The target is the DUF3303 domain-containing protein from Euryarchaeota archaeon.

Target sequence: MSIYIDWARNPIIAKSQDEEKLSEFLIFLNKYGIKKHSIVMPDRETGGFILFLYQKIDEEIIDKWNEVNE

Starting binder, a nanobody numbered sequentially along its chain: EVQLVESGGGLVRAGGSLRLSCAASLRSSTLEILESGWFRQDPGKEREFVAAIISSDGYTSYPDSVKGRFTISKDNARNAVYLQMNNLKPEDTAVYYCAVLVLDPEDGSYNSYWGQGTQVTVSS

Structure prediction before any mutation:
């Protein structure tokens, strides 16, 4: 999976080595009304990219993302 | 609703330091700053991300161009965010803007606010 989500954090975080994939993920989330999020920024721990999600996300939405992207 | 005023810019020689400040005036005590950041811009170019701090856990992020030289911090009592800039280079010359992302929990509104910018000039 190209996007890793840490569900245990508050706020939830999403990480990827692929900046464009995170941007696509945000467009997907916005389609489902999930608009409260940080910008995509460099991830100091992995050298990739990270974003913060300030809104609860139904896991079903993530399941739909995964069906399309894997 | 939210007003941001940057200060601390100026002219400095390469290798020098500057500390930028950004004071936030919140119109309502219910407004919540979710994240704060600094951006910079040369004329005719897109704004470049410089630093961010996430309010909930204090996570900070920087691009490689400034990592190790710049530090973002905040003072919650004063609603202020700072950018400490060390070992400045001519390439750091730009207008620096602070920005905040604000949630109003009463109606769920979610907005970005920006300052008017402060000039930083680094001479060789």
């Amino acid at each position: 999976m190209s996007i890793y989500i840490d569900w245990a954090r508050n706020p939830i975080i999403a990480k990827s080595q692929d900046e464009e994939k995170l941007s696509e993920f945000l467009i997907f989330l916005n389609k489902y009304g999930i608009k409260k999020h940080s910008i995509v920024m460099p991830d100091r721990e992995t050298g990739g990219f990270i974003l913060f999600l300030y809104q609860k996300i139904d896991e079903e939405i993530i399941d739909k993302w995964n069906e399309v992207n894997e | 609703e939210v007003q941001l005023v940057e200060s601390g810019g100026g002219l400095v020689r390469a290798g020098g330091s500057l500390r930028l400040s950004c004071a936030a005036s919140l119109r309502s005590s219910t407004l919540e700053i979710l994240e704060s950041g600094w951006f910079r811009q040369d004329p005719g170019k897109e704004r470049e991300f410089v630093a961010a701090i996430i309010s909930s856990d204090g996570y900070t992020s920087y691009p490689d161009s400034v990592k190790g030289r710049f530090t973002i911090s905040k003072d919650n009592a004063r609603n202020a965010v700072y950018l400490q800039m060390n070992n400045l280079k001519p390439e750091d010359t730009a207008v620096y803007y602070c920005a905040v992302l604000v949630l109003d929990p009463e109606d769920g509104s979610y907005n970005s606010y920006w300052g008017q910018g402060t000039q930083v000039t680094v001479s060789s």

Every structure and every binding outcome below is computed from models, not measured, so read each one as a prediction.

## Candidate 1: L34V

Q: If L34->V were adopted in the starting design, would it be worth keeping for binding purposes?

A: No, predicted binding declines with it, and the starting design remains the current lead. L34, in the binder's CDR1, rests against the target's Y54. With valine, the model finds no placement it trusts. Valine is only slightly smaller and still hydrophobic, so the contacts do not really explain the loss.

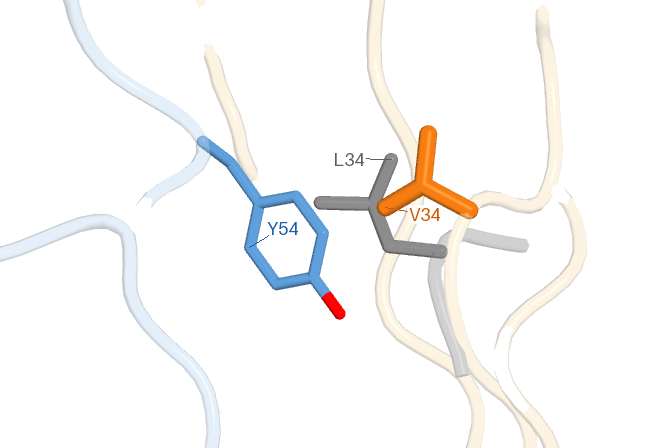
L34->V beside the target's Y54, with the old side chain in gray, the new one in orange and the target in blue. Here and below, any dashes link polar atoms that lie close in one sampled model; some don't hold up in repeat predictions, and the text doesn't count them.

## Candidate 2: E35N with L103W

Q: What consequence do E35->N in CDR1 and L103->W in CDR3, made together, have for the binding of the binder to the target?

A: Binding is predicted to become weaker, so the lead stands. E35 packs against the target's S38 and hydrogen-bonds to its Y54, while L103 only grazes K36. Neither new residue gets a reliable placement. Asparagine is shorter than glutamate and uncharged, which may cost the Y54 contact, but the pair cannot be untangled.

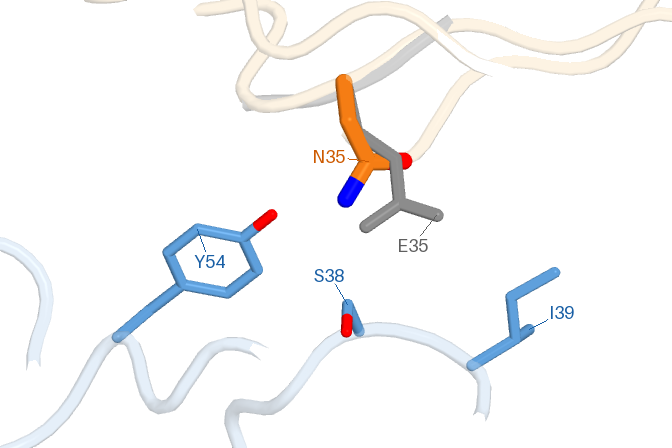
E35->N laid onto the earlier design's pose, with the target's S38, I39 and Y54.

## Candidate 3: S56K

Q: What does S56->K, in CDR2, do to binding?

A: It strengthens binding, by prediction, and the edit is carried forward into a new lead. S56 hardly reaches the target's N10 and P11, whereas K56 packs against both. The likely reason is length: lysine's long chain can cover a surface that serine is too short to use.

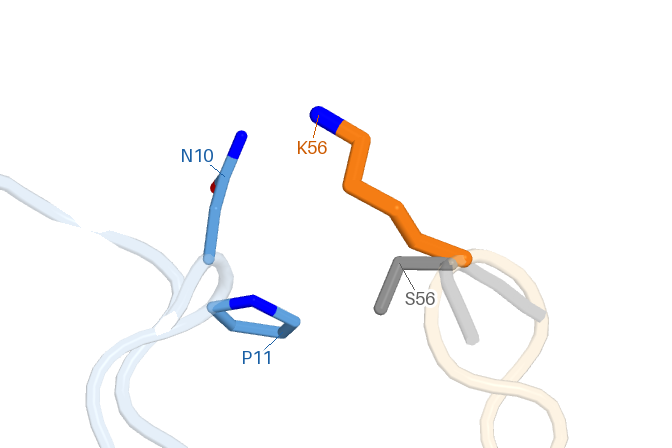
S56->K beside the target's N10 and P11.

## Candidate 4: Y110K

Q: Please excuse the basic question, but what does Y110->K, in CDR3, do to affinity for the target?

A: It reduces it, and by a large margin in the prediction; the current lead is kept. Y110 packs on the target's K35, K36 and H37, and its side chain hydrogen-bonds to the backbone of K35 and H37. K110 has no dependable pose. Lysine lacks the aromatic ring and brings a positive charge towards two target lysines, a plausible source of repulsion.

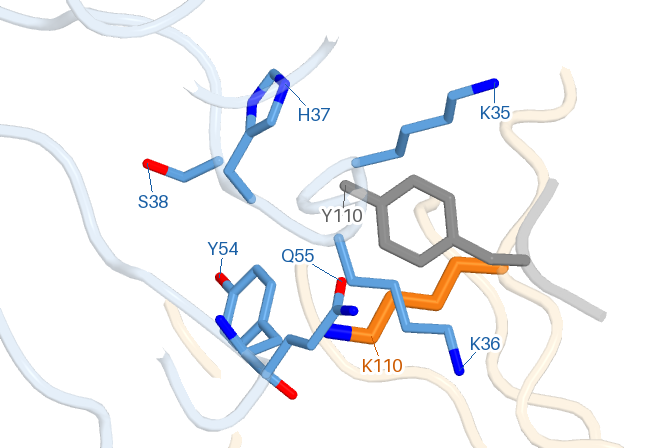
Y110->K laid onto the earlier design's pose, with the target's K35, K36, H37, S38, Y54 and Q55.

## Candidate 5: Y110W

Q: Is binding to the target worse or better with Y110->W?

A: Worse, according to the prediction, so Y110 stays in the lead. W110 still packs on the target's K35 and K36, but the packing on H37 and the hydrogen bonds to the backbone of K35 and H37 are gone. An aromatic ring alone seems not to be enough; tryptophan is bulkier and has no hydroxyl.

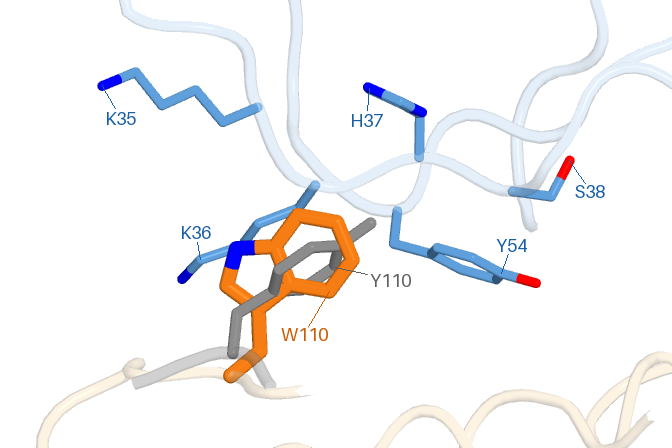
Y110->W with the target's K35, K36, H37, S38 and Y54.

## Candidate 6: E35F

Q: If E35->F were adopted, would it be worth keeping for binding purposes?

A: No, binding is predicted to decline sharply with it, and the lead is unchanged. E35 packs on the target's S38 and hydrogen-bonds to Y54; F35 cannot be placed with confidence. Phenylalanine's side chain cannot form hydrogen bonds, so losing the polar link to Y54 is a reasonable inference.

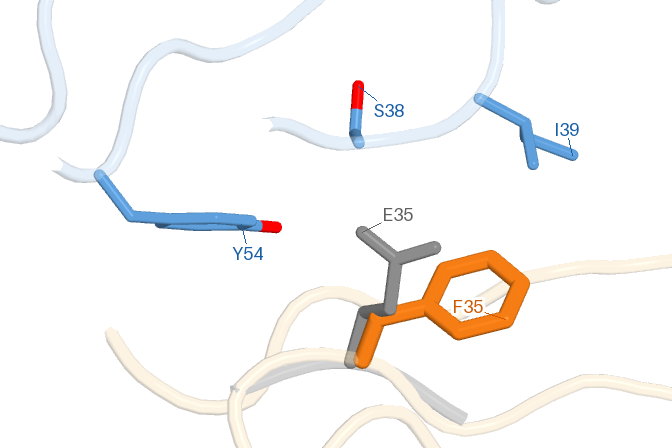
E35->F laid onto the earlier design's pose, with the target's S38, I39 and Y54.

## Candidate 7: I54L with G108S

Q: What consequence do I54->L in CDR2 and G108->S in CDR3, made together, have for the binding of the binder to the target?

A: Binding becomes much weaker in the prediction, and neither edit is carried forward. I54 packs on the target's F52, and G108 uses its own backbone to hydrogen-bond to K36. Both replacements lack a trustworthy pose. Both are also modest changes, so the contacts do not account for so large a drop, nor show which edit matters more.

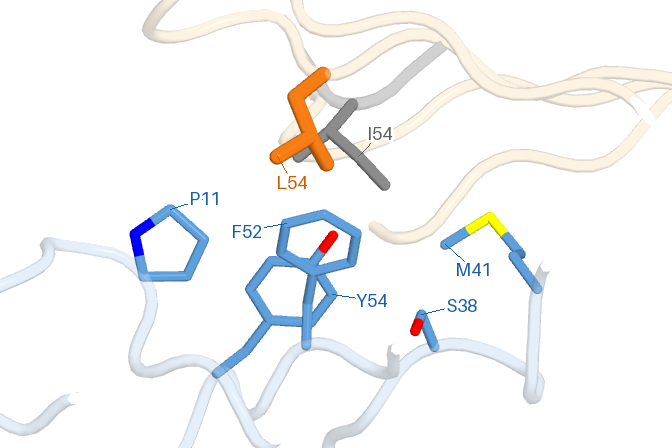
I54->L with the target's P11, S38, M41, F52 and Y54.

## Candidate 8: Y59F with T60W

Q: What do Y59->F and T60->W, neighbors in CDR2, do to binding when made together?

A: They weaken it greatly, by prediction, and the lead keeps both original residues. Y59 packs on the target's M41, I50 and F52 and hydrogen-bonds to D43 and to the backbone of R44; T60 hydrogen-bonds to R44. No confident arrangement emerges for F59 or W60. Phenylalanine has no hydroxyl to hydrogen-bond with, and tryptophan is far bulkier than threonine, so either could be at fault.

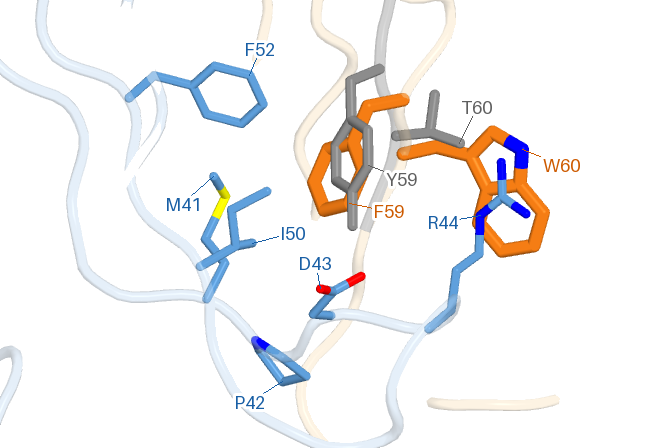
Y59->F and T60->W with the target's M41, P42, D43, R44, I50 and F52.

## Candidate 9: I54D

Q: Please excuse the basic question, but what does I54->D do to affinity for the target?

A: It reduces it, with a large predicted drop, so I54 remains in the lead. I54 packs on the target's F52, and D54 finds no settled position. Here the edit stands alone, and the inference is simple: a charged side chain is a poor partner for an aromatic one that had a hydrophobic neighbor.

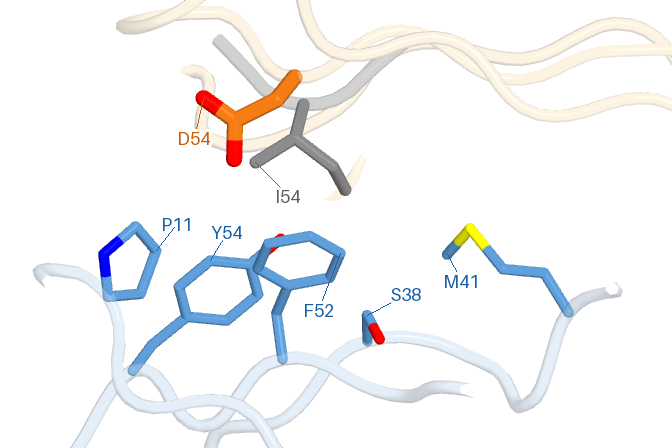
I54->D laid onto the earlier design's pose, with the target's P11, S38, M41, F52 and Y54.

## Candidate 10: L101R

Q: Is binding to the target worse or better with L101->R, in CDR3?

A: Better, in the prediction, and R101 joins K56 in the new lead. L101 packs on the target's Y54. R101 gives that up, and its side chain hydrogen-bonds to the backbone of H37 instead. Elsewhere, the binder's A52 now packs on M41 and its Y110 on Y54. Arginine's length and polarity probably make the new hydrogen bond possible.

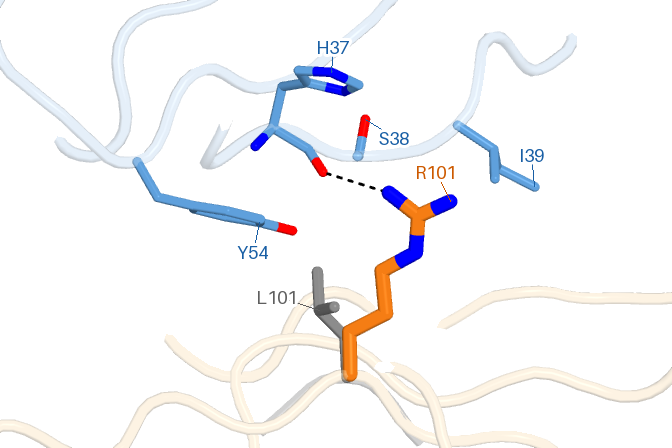
L101->R with the target's H37, S38, I39 and Y54.

## Candidate 11: L34A

Q: If L34->A were adopted, would it be worth keeping for binding purposes?

A: Not especially; predicted binding barely changes, and the lead keeps L34. A34 still packs on the target's Y54, and the binder's D57 gains packing on F52. The surviving Y54 contact may be why the smaller side chain costs so little.

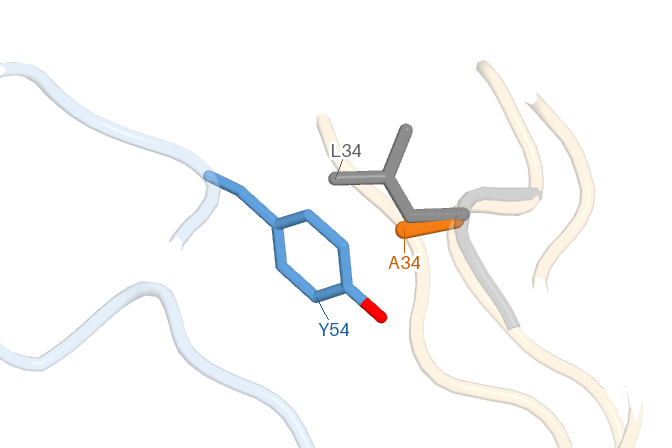
L34->A beside the target's Y54.

## Candidate 12: D57S

Q: What consequence does D57->S, in CDR2, have for the binding of the binder to the target?

A: Binding is predicted to become stronger, and S57 enters the lead. Yet D57 forms a salt bridge with the target's R9, while S57 merely brushes P11 and F52. The contacts do not explain this gain; they suggest only that the salt bridge is dispensable.

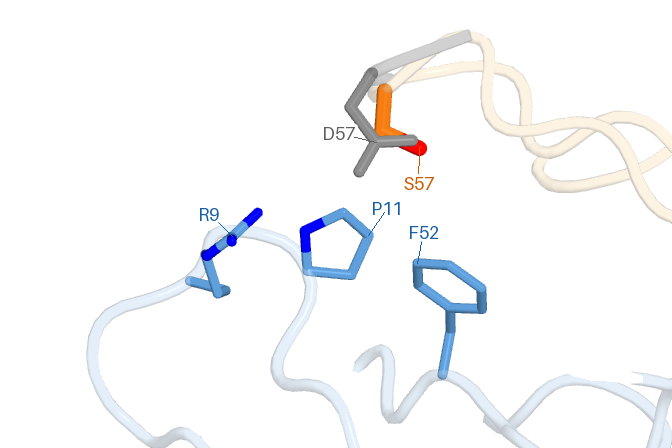
D57->S with the target's R9, P11 and F52.

## Candidate 13: L34M with G108D

Q: What do L34->M in CDR1 and G108->D in CDR3 do to binding when made together?

A: They strengthen it, by prediction, and both are carried forward. M34 keeps the packing on the target's Y54. G108 scarcely meets K36 in the lead, whereas D108 forms a salt bridge with it. Opposite charges make D108 the likelier contributor, though the pair was not tested separately.

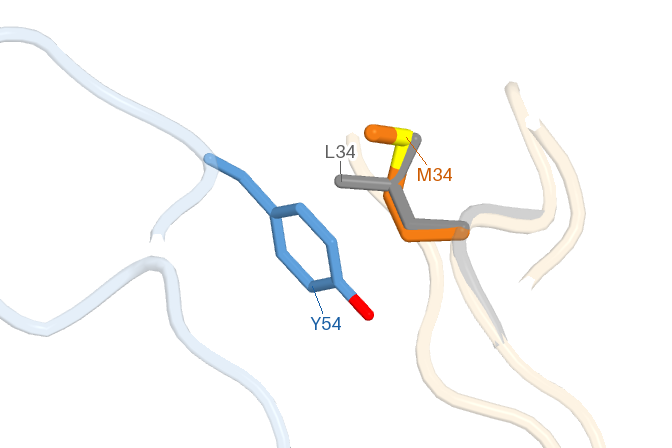
L34->M beside the target's Y54.

## Candidate 14: I54Y with Y59F

Q: Please excuse the basic question, but what do I54->Y and Y59->F, made together in CDR2, do to affinity for the target?

A: They reduce it, with a large predicted loss, and the lead is retained. I54 packs on the target's F52; Y59 packs on M41, R44, I50 and F52 and hydrogen-bonds to D43 and to the backbone of R44. Neither replacement can be placed reliably. F59 cannot supply those side-chain hydrogen bonds, and the binder's new Y54 is much larger than isoleucine, but the blame cannot be divided.

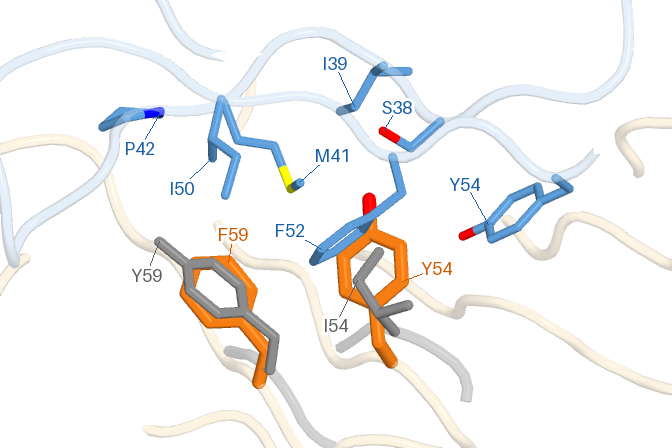
I54->Y and Y59->F with the target's S38, I39, M41, P42, I50, F52 and Y54.

## Candidate 15: Y110R

Q: Is binding to the target worse or better with Y110->R?

A: Much worse, by prediction, so Y110 stays. It packs on the target's K35, K36, H37 and Y54 and hydrogen-bonds to the backbone of H37; R110 holds no lasting contact. The binder's F39, I54 and L103 pick up packing on I39, P11 and Y54 respectively, evidently too little to compensate. Arginine's positive charge near two lysines is a likely problem.

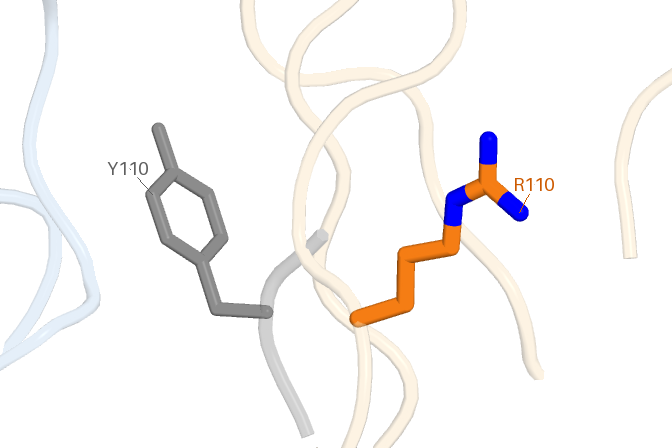
Y110->R, with the old binder laid onto the new pose; no target residue is close enough to be drawn.

## Candidate 16: R101I

Q: If R101->I were adopted, would it be worth keeping for binding purposes?

A: No, predicted binding declines with it, and R101 is kept. Its hydrogen bond to the backbone of the target's H37 disappears, leaving I101 just touching that residue, and the binder's Y110 stops packing on K35. Isoleucine's side chain cannot hydrogen-bond, which fits the loss.

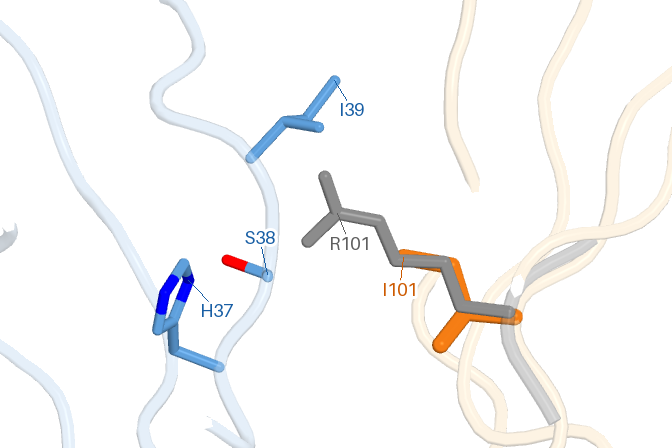
R101->I with the target's H37, S38 and I39.

## The best design

The overall best is the lead from candidate 13, carrying L34->M, S56->K, D57->S, L101->R and G108->D. It is predicted to bind far better than the starting design.

Final binder sequence: EVQLVESGGGLVRAGGSLRLSCAASLRSSTLEIMESGWFRQDPGKEREFVAAIISKSGYTSYPDSVKGRFTISKDNARNAVYLQMNNLKPEDTAVYYCAVRVLDPEDDSYNSYWGQGTQVTVSS

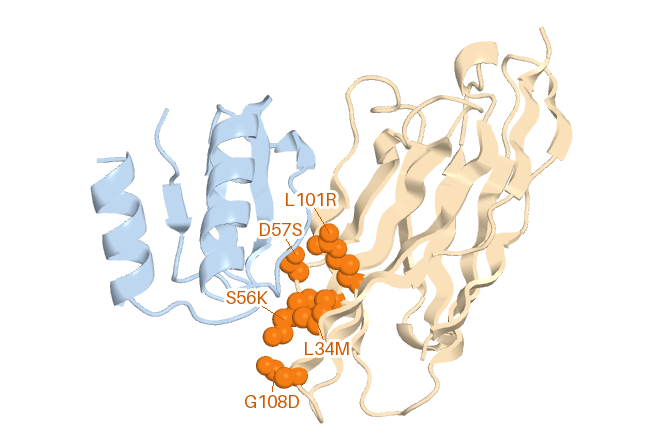
The whole final complex, target in pale blue and binder in pale orange, with the side chains that differ from the start as orange spheres.

## What this target wants from a binder

The predictions favor tyrosine at 110, set against the target's K35, K36 and H37. Lysine, arginine and tryptophan all fare worse there, so the position seems to need both ring and hydroxyl, without added positive charge. Arginine suits 101, where it reaches the backbone of H37 and outperforms leucine and isoleucine.

Near K36, an acidic residue at 108 looks helpful, though D108 arrived with M34. Glutamate at 35 is worth keeping for S38 and Y54: phenylalanine is clearly unfavorable, and asparagine failed only in a pair.

In CDR2, position 54 should stay hydrophobic against F52. Aspartate is a poor choice, while leucine and tyrosine lost only in pairs. Y59 and T60 are best left alone, although their edits were never isolated. A long lysine at 56 helps cover N10 and P11, and serine at 57 is preferred to aspartate despite the lost salt bridge with R9.

Position 34 is more forgiving: alanine is neutral and methionine acceptable against Y54, but valine is disfavored.